Biochemist: The target is a Rap1a immunity protein domain-containing protein from Terriglobia.

Target sequence: MRHLPRLLMLVTIVSCPAAEQMKVGDLYKMCTSSNQIDKTACSFYVLGVFEGAGLGAGAVRDKSGTFRELKDKPFCVPEGLSSAAMELVVKMKMGEDLAVYPQDREMPAVSFVIGVIVHEFPCQKAN

Starting nanobody: EVQLVESGGGVVQPGGSLRLSCVASRITDSSIWMAWYRQTPGNQRDWLATIFYGGETFYADSVKGRFTVSRDNAKNTVYLQMNSLRPEDTALYYCRDFFHNYWGQGTLVTVSS

Co-folded model of the target and the binder:
């Protein structure tokens, strides 16, 4: 069963510019929908970005194109944090930002979700 | 009183190019998420481009292929290279440190026909 890791990597790389990108407005609409299909789509999107960001950190390049030596994790999720709690954090941050900056609905959702995860789950230096 | 300072704005003819700079007066290694916005009179600020500390970039459809964002983390500087400028690109351009919610003062770009 080796197909799932390649599929997950392909889904993670879907943040590539060649694919039509989901926008913050669209994701927020799904995350706040009463429709169960939309709620499920929100959950899988956030989980997919989270898992892809963790795996993709080993391929980060600096501005010169050289692979950066990763001494620290890109983020550190507290033990026992559920995917539902992570989704709630992302949903709340989107709502807060859109209340002040409604035009941010045009941002790629992937960039917003990554930014929230990295900011809200920093690693301590002792890691 | 640490702020972002944009520069490089000016007057340019249609089809021309400009390079904007955004210099942070403090260390940006904790400023993972930087973005460029623009604002026309009577309108809200529109997101244009995002760059993460590691160099990943994202663009609004309106500027994709014409604008390029880059950063020099050693200089605490983010750049916006604007090519194939059009009259509708006339605006006040801002950089933002998204999580600290710091904004620069803006730099004016005028594309005169």
């Amino acid at each position: 069963m080796r197909h799932l890791p390649r599929l997950l990597m392909l889904v993670t790389i879907v943040s590539c510019p060649a694919a039509e990108q989901m926008k913050v407005g669209d994701l927020y609409k799904m995350c706040t929908s009463s429709n169960q299909i939309d709620k499920t789509a929100c959950s899988f999107y956030v989980l997919g970005v989270f898992e892809g960001a963790g795996l993709g950190a080993g391929a980060v390049r600096d501005k010169s194109g050289t692979f950066r030596e990763l001494k620290d994790k890109p983020f550190c999720v507290p033990e026992g944090l559920s995917s539902a709690a992570m989704e709630l954090v992302v949903k709340m941050k989107m709502g807060e930002d859109l209340a002040v900056y409604p035009q941010d609905r045009e941002m790629p959702a992937v960039s917003f979700v990554i930014g929230v995860i990295v900011h809200e789950f920093p690693c301590q230096k002792a890691n | 009183e640490v702020q972002l300072v944009e520069s490089g704005g000016g007057v340019v003819q249609p089809g021309g190019s400009l390079r904007l700079s955004c210099v942070a007066s403090r260390i940006t290694d904790s400023s993972i998420w930087m973005a460029w916005y623009r604002q026309t009179p009577g309108n809200q600020r529109d997101w244009l481009a995002t760059i993460f500390y590691g160099g990943e970039t994202f663009y609004a459809d309106s500027v994709k292929g014409r604008f390029t964002v880059s950063r020099d983390n050693a200089k605490n500087t983010v750049y916006l290279q604007m090519n194939s400028l059009r009259p509708e690109d006339t605006a006040l351009y801002y950089c933002r440190d998204f999580f600290h919610n710091y904004w620069g003062q803006g730099t004016l770009v005028t594309v005169s026909s």

Structural biologist: Every structure and outcome here is a computed prediction, with no binding measurements behind it.

Biochemist: What happens on mutating the binder's isoleucine 32 to proline and phenylalanine 98 to tryptophan?

Structural biologist: The modelled interaction gets weaker. Pro32 still meets target Val118, while Trp98 gains a hydrogen bond to target Asp97 but leaves Met107. Neither mutation can be blamed alone. The parent sequence stays, since only improvements replace it.

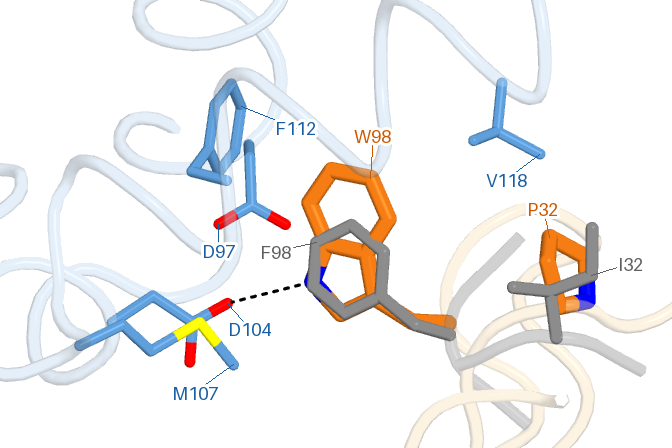
Isoleucine 32 to proline and phenylalanine 98 to tryptophan, old side chains gray and new orange, with target Asp97, Met107 and Val118 in blue. Here and below, any dashes link polar atoms that lie close in one sampled model; only those that persist from model to model count as bonds in the text.

Biochemist: And glycine 54 to methionine with asparagine 101 to phenylalanine?

Structural biologist: That is predicted to diminish binding. Gly54 has no stable target contact and Asn101 only grazes target Tyr101. The variant cannot be placed reliably, so the cause is unclear.

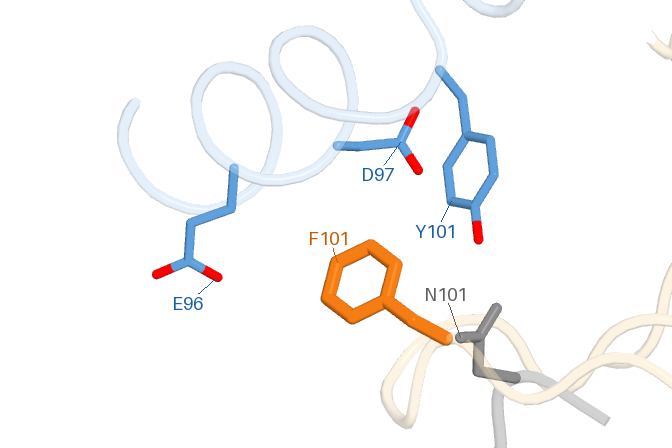
Asparagine 101 to phenylalanine, with target Glu96, Asp97 and Tyr101.

Biochemist: What about phenylalanine 99 to alanine, in CDR3?

Structural biologist: The modelled interaction gets stronger. Phe99 lies against target Gly115, Val116 and His119. Alanine keeps only His119, while binder Trp33 trades target Met107 for Val116. Removing the ring may let its neighbours settle against this helix. Ala99 joins the parent sequence.

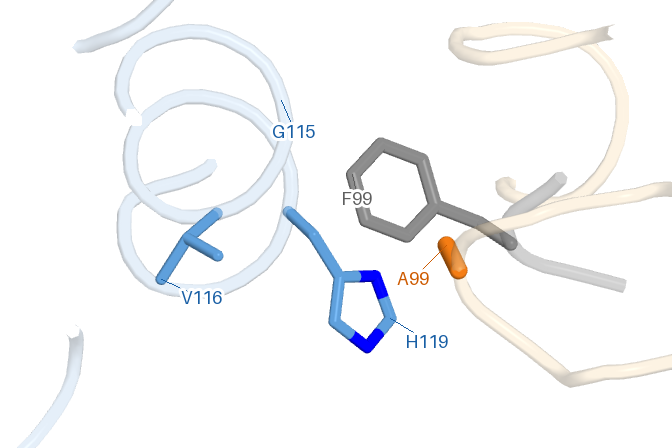
Phenylalanine 99 to alanine, with target Gly115, Val116 and His119.

Biochemist: Phenylalanine 58 to valine, in CDR2?

Structural biologist: Predicted binding diminishes sharply. Phe58 covers target Pro108, Val110 and Ser111. Valine is probably too short to span that largely nonpolar patch, though no dependable pose emerges to confirm it.

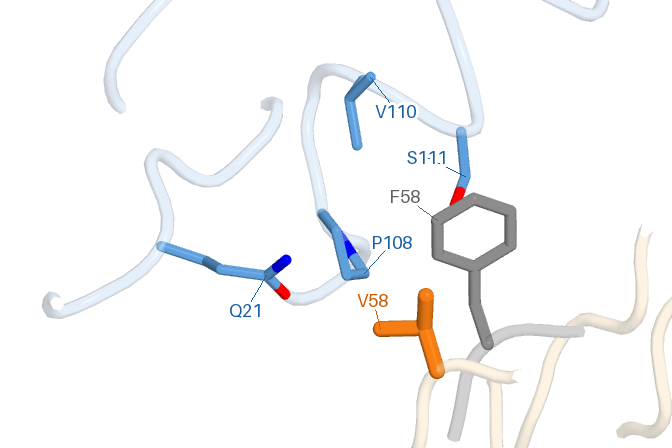
Phenylalanine 58 to valine, with target Pro108, Val110 and Ser111.

Biochemist: Serine 31 to isoleucine, isoleucine 32 to lysine and alanine 99 to leucine?

Structural biologist: The modelled interaction gets much weaker, and the pose is uncertain. Ser31 has no regular partner, Ile32 meets target Val118, and Ala99 meets His119. A charge beside the valine could be costly, but this variant doesn't isolate it.

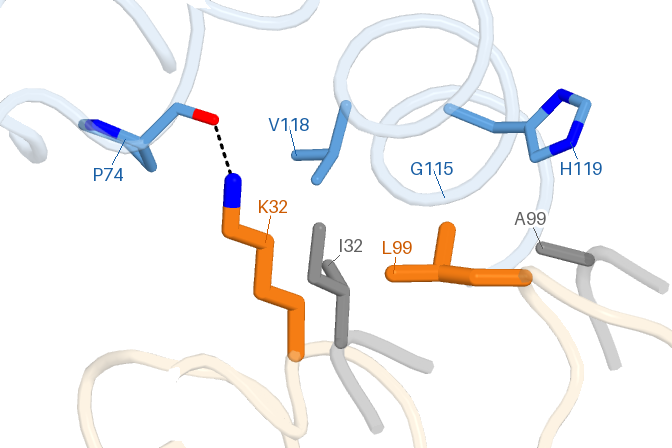
Isoleucine 32 to lysine and alanine 99 to leucine, with target Val118 and His119.

Biochemist: How does tryptophan 33 to leucine fare, in CDR1?

Structural biologist: It is predicted to diminish binding. Trp33 lies across target Phe112, Gly115 and Val116, whereas leucine reaches only Ser111. Glycine leaves a hollow in a helix surface, which a broad ring presumably fills better.

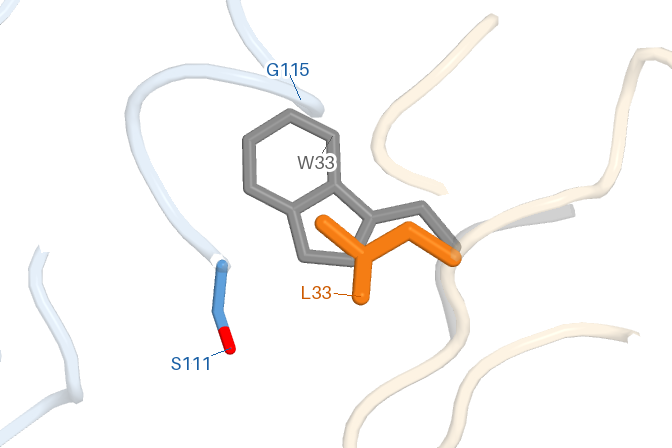
Tryptophan 33 to leucine, the old binder overlaid on the new pose, with target Ser111 and Gly115.

Biochemist: Phenylalanine 52 to glutamine?

Structural biologist: The modelled interaction weakens. Glutamine retains target Ser111 but gives up Ile114 and Gly115, and binder Trp33 loses target Phe112 and Val116. Despite new contacts elsewhere, a polar amide seems a poor partner for Ile114.

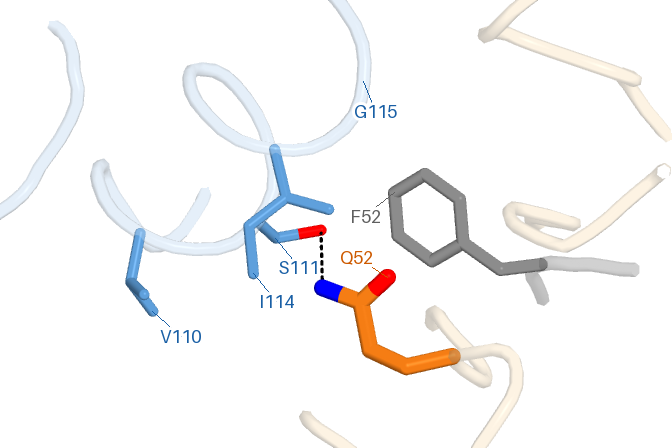
Phenylalanine 52 to glutamine, with target Ser111, Ile114 and Gly115.

Biochemist: Phenylalanine 52 to asparagine, phenylalanine 58 to histidine and alanine 99 to threonine?

Structural biologist: Together they are predicted to diminish binding greatly. The binder shifts, Asn52 disengages, and Thr99 moves from target His119 to Val118. His58 hydrogen-bonds to target Gln21 but leaves Val110 and Ser111. Lost nonpolar coverage is a plausible cause.

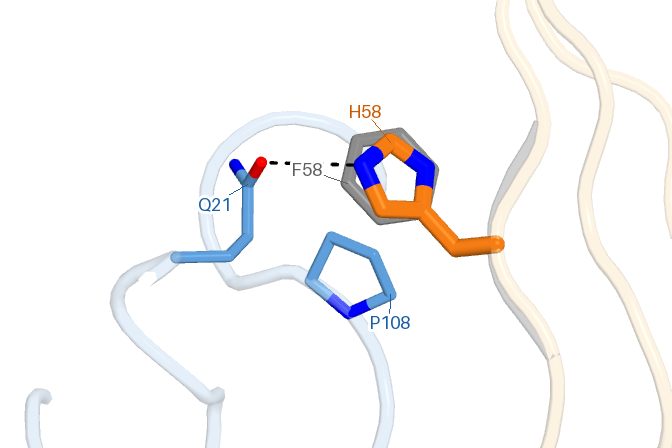
Phenylalanine 58 to histidine, the old binder overlaid on the new pose, with target Gln21 and Pro108.

Biochemist: Tryptophan 33 to tyrosine, phenylalanine 52 to leucine and phenylalanine 98 to leucine?

Structural biologist: The modelled interaction gets weaker. In an altered pose, Tyr33 slides to target Ile114 and Val118, Leu52 keeps only Ser111, and Leu98 merely brushes the surface. Shrinking all three together may leave the helix poorly covered.

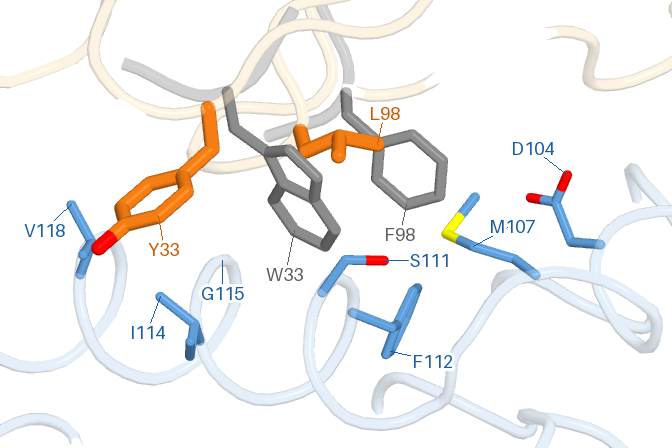
Tryptophan 33 to tyrosine and phenylalanine 98 to leucine, with target Met107, Ile114 and Val118.

Biochemist: Phenylalanine 52 to isoleucine, histidine 100 to tyrosine and asparagine 101 to aspartate?

Structural biologist: This variant is predicted to boost binding. Ile52 narrows its contact to target Ile114, while Tyr100 and Asp101 make little or none. The binder repositions, and its Trp33 exchanges target Phe112 and Val116 for Met107 and a hydrogen bond to the Ser111 backbone. That rearrangement may explain the gain. All three mutations are carried forward.

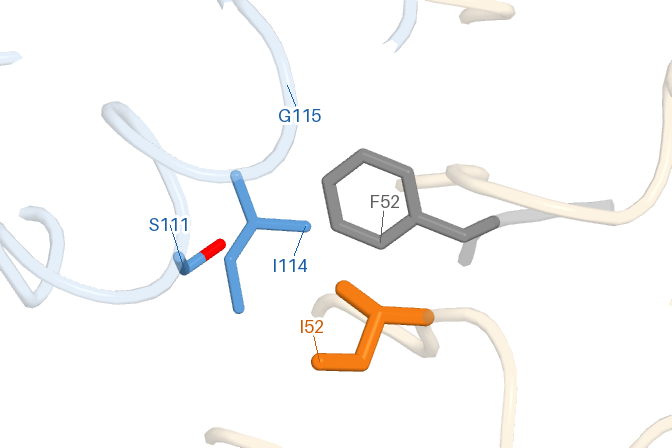
Phenylalanine 52 to isoleucine, with target Ser111, Ile114 and Gly115.

Biochemist: Tyrosine 53 to leucine, phenylalanine 58 to tyrosine and tyrosine 100 to phenylalanine?

Structural biologist: Predicted binding diminishes. Binder Tyr53 hydrogen-bonds to the backbone of target Ala53 and nestles among residues including Pro74, Phe75 and Ile114; leucine only skims Pro74. Tyr58 preserves the old contacts and position 100 is peripheral, so position 53 is the likeliest cause.

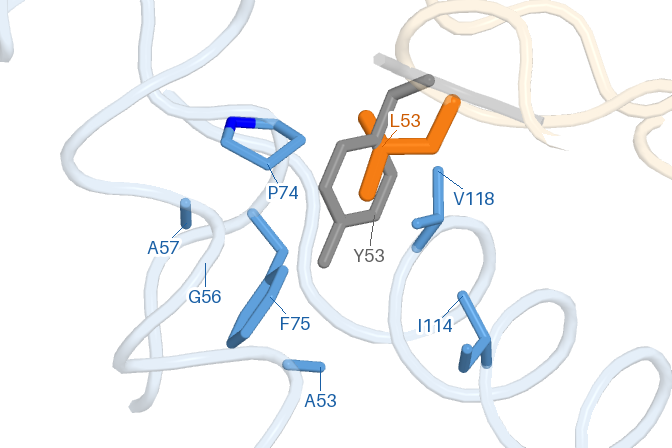
Tyrosine 53 to leucine, with target Ala53, Pro74, Phe75 and Ile114.

Biochemist: Arginine 26 to serine with alanine 99 to arginine?

Structural biologist: The modelled interaction is essentially unchanged. Position 26 stays outside the interface. Arg99 rests on target Val118 and makes a backbone hydrogen bond to His119, without evident benefit. Neither mutation is kept.

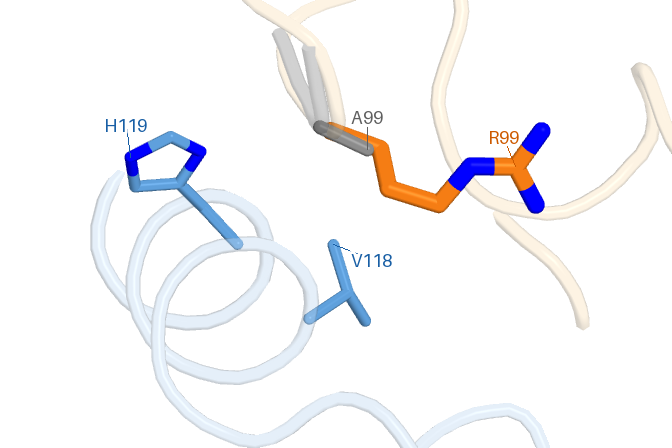
Alanine 99 to arginine, with target Val118 and His119.

Biochemist: What does threonine 50 to lysine do?

Structural biologist: It makes the modelled interaction far weaker. Thr50 just grazes target Ser111. Lysine hydrogen-bonds to that residue's backbone and meets Met107, but binder Trp33 loses Met107, and Ile32 loses target Pro74 and Val118. The long, charged side chain probably crowds its neighbours and is costly to bury.

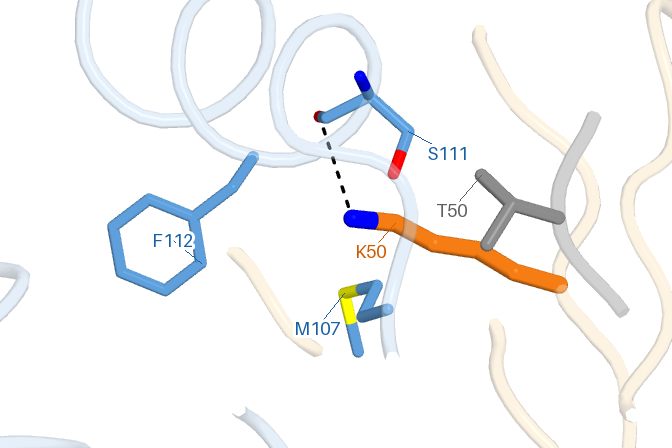
Threonine 50 to lysine, with target Met107, Ser111 and Phe112.

Biochemist: Tyrosine 53 to tryptophan with arginine 96 to lysine?

Structural biologist: Predicted binding holds about level, so the parent sequence stays. Lys96 loses the salt bridges to target Asp97 and Asp104. Trp53 sits against target Pro74, Phe75, Ile114 and Val118. Either the effects offset each other or those bridges contribute little.

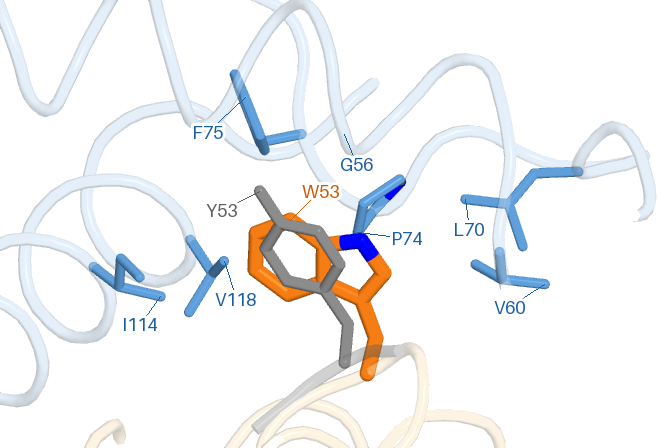
Tyrosine 53 to tryptophan, with target Pro74, Phe75, Ile114 and Val118.

Biochemist: Phenylalanine 58 to methionine, phenylalanine 98 to serine and tyrosine 100 to leucine?

Structural biologist: The modelled interaction gets much weaker, leaving no trustworthy pose. In the parent sequence, Phe58 covers the target's Pro108 patch and Phe98 meets Lys93 and the helix from Phe112 to His119. Removing both rings may sacrifice too much packing.

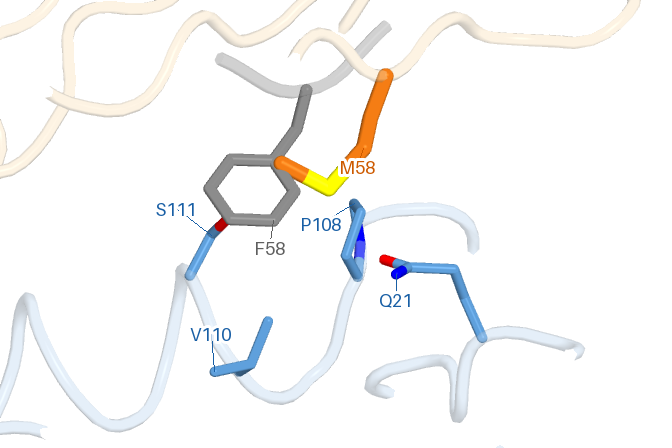
Phenylalanine 58 to methionine, with target Pro108, Val110 and Ser111.

Biochemist: Phenylalanine 98 to histidine with tyrosine 100 to glutamate?

Structural biologist: Predicted binding hardly changes, and neither is kept. As the binder shifts, His98 retains target Phe112, gains Met107 and hydrogen-bonds to Asp97, perhaps compensating for lost helix contacts. Glu100, like tyrosine, only brushes target His119.

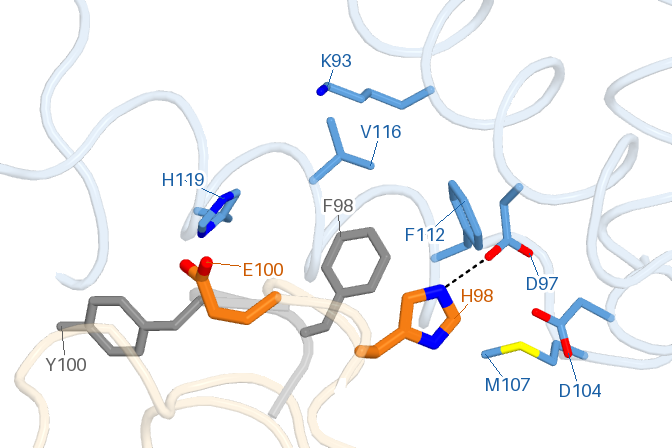
Phenylalanine 98 to histidine and tyrosine 100 to glutamate, with target Asp97, Phe112 and His119.

Biochemist: Isoleucine 32 to methionine with phenylalanine 98 to leucine?

Structural biologist: The pair is predicted to boost binding. Met32 lets go of target Pro74 and Val118, and Leu98 leaves the helix for Met107. In the shifted pose, binder Trp33 regains target Phe112 and Val116, and binder Arg45 makes a backbone hydrogen bond to target Gln103. The benefit may come from this reseating. Both mutations are kept.

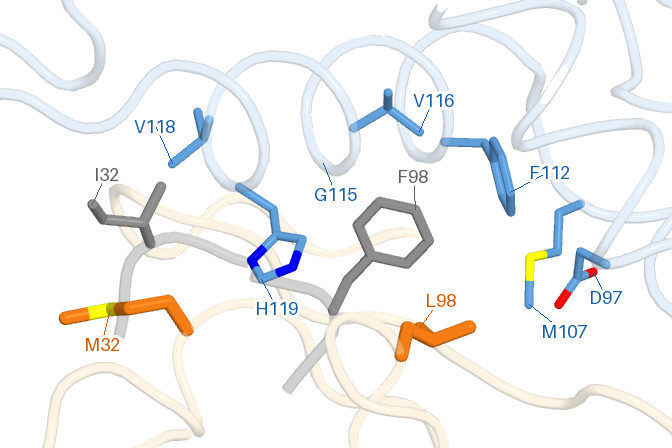
Isoleucine 32 to methionine and phenylalanine 98 to leucine, with target Met107, Phe112 and Val118.

Biochemist: Which design is best overall?

Structural biologist: That variant, whose modelled interaction is far stronger than the starting nanobody's. It carries Met32, Ile52, Leu98, Ala99, Tyr100 and Asp101.

Final sequence: EVQLVESGGGVVQPGGSLRLSCVASRITDSSMWMAWYRQTPGNQRDWLATIIYGGETFYADSVKGRFTVSRDNAKNTVYLQMNSLRPEDTALYYCRDLAYDYWGQGTLVTVSS

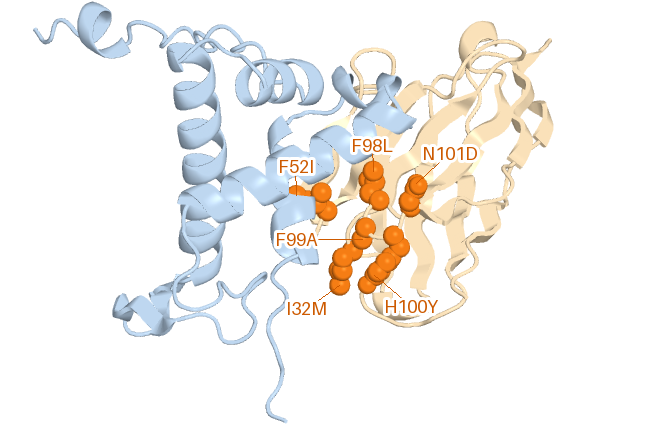
The final complex, target pale blue and binder pale orange, with side chains that differ from the start as orange spheres.

Biochemist: What does this target want from a binder?

Structural biologist: The predictions favor nonpolar coverage of the target from Met107 to His119. That means binder Trp33 over Gly115, Phe58 on Pro108 and Val110, a hydrophobic residue at 52 against Ile114, and probably an aromatic at 53 near Pro74. Alanine suits binder position 99 better than phenylalanine, while the choice at 98 seems to depend on accompanying mutations.

Alongside, binder Trp47 rests on target Glu106 to Pro108, and binder Tyr37 and Trp103 hydrogen-bond to target Asp104 and Tyr101 respectively, though no variant tests these. Binder Arg96 forms salt bridges that may be dispensable. The predictions disfavor shrinking binder positions 33 or 58, a polar amide at 52, and lysine at 50.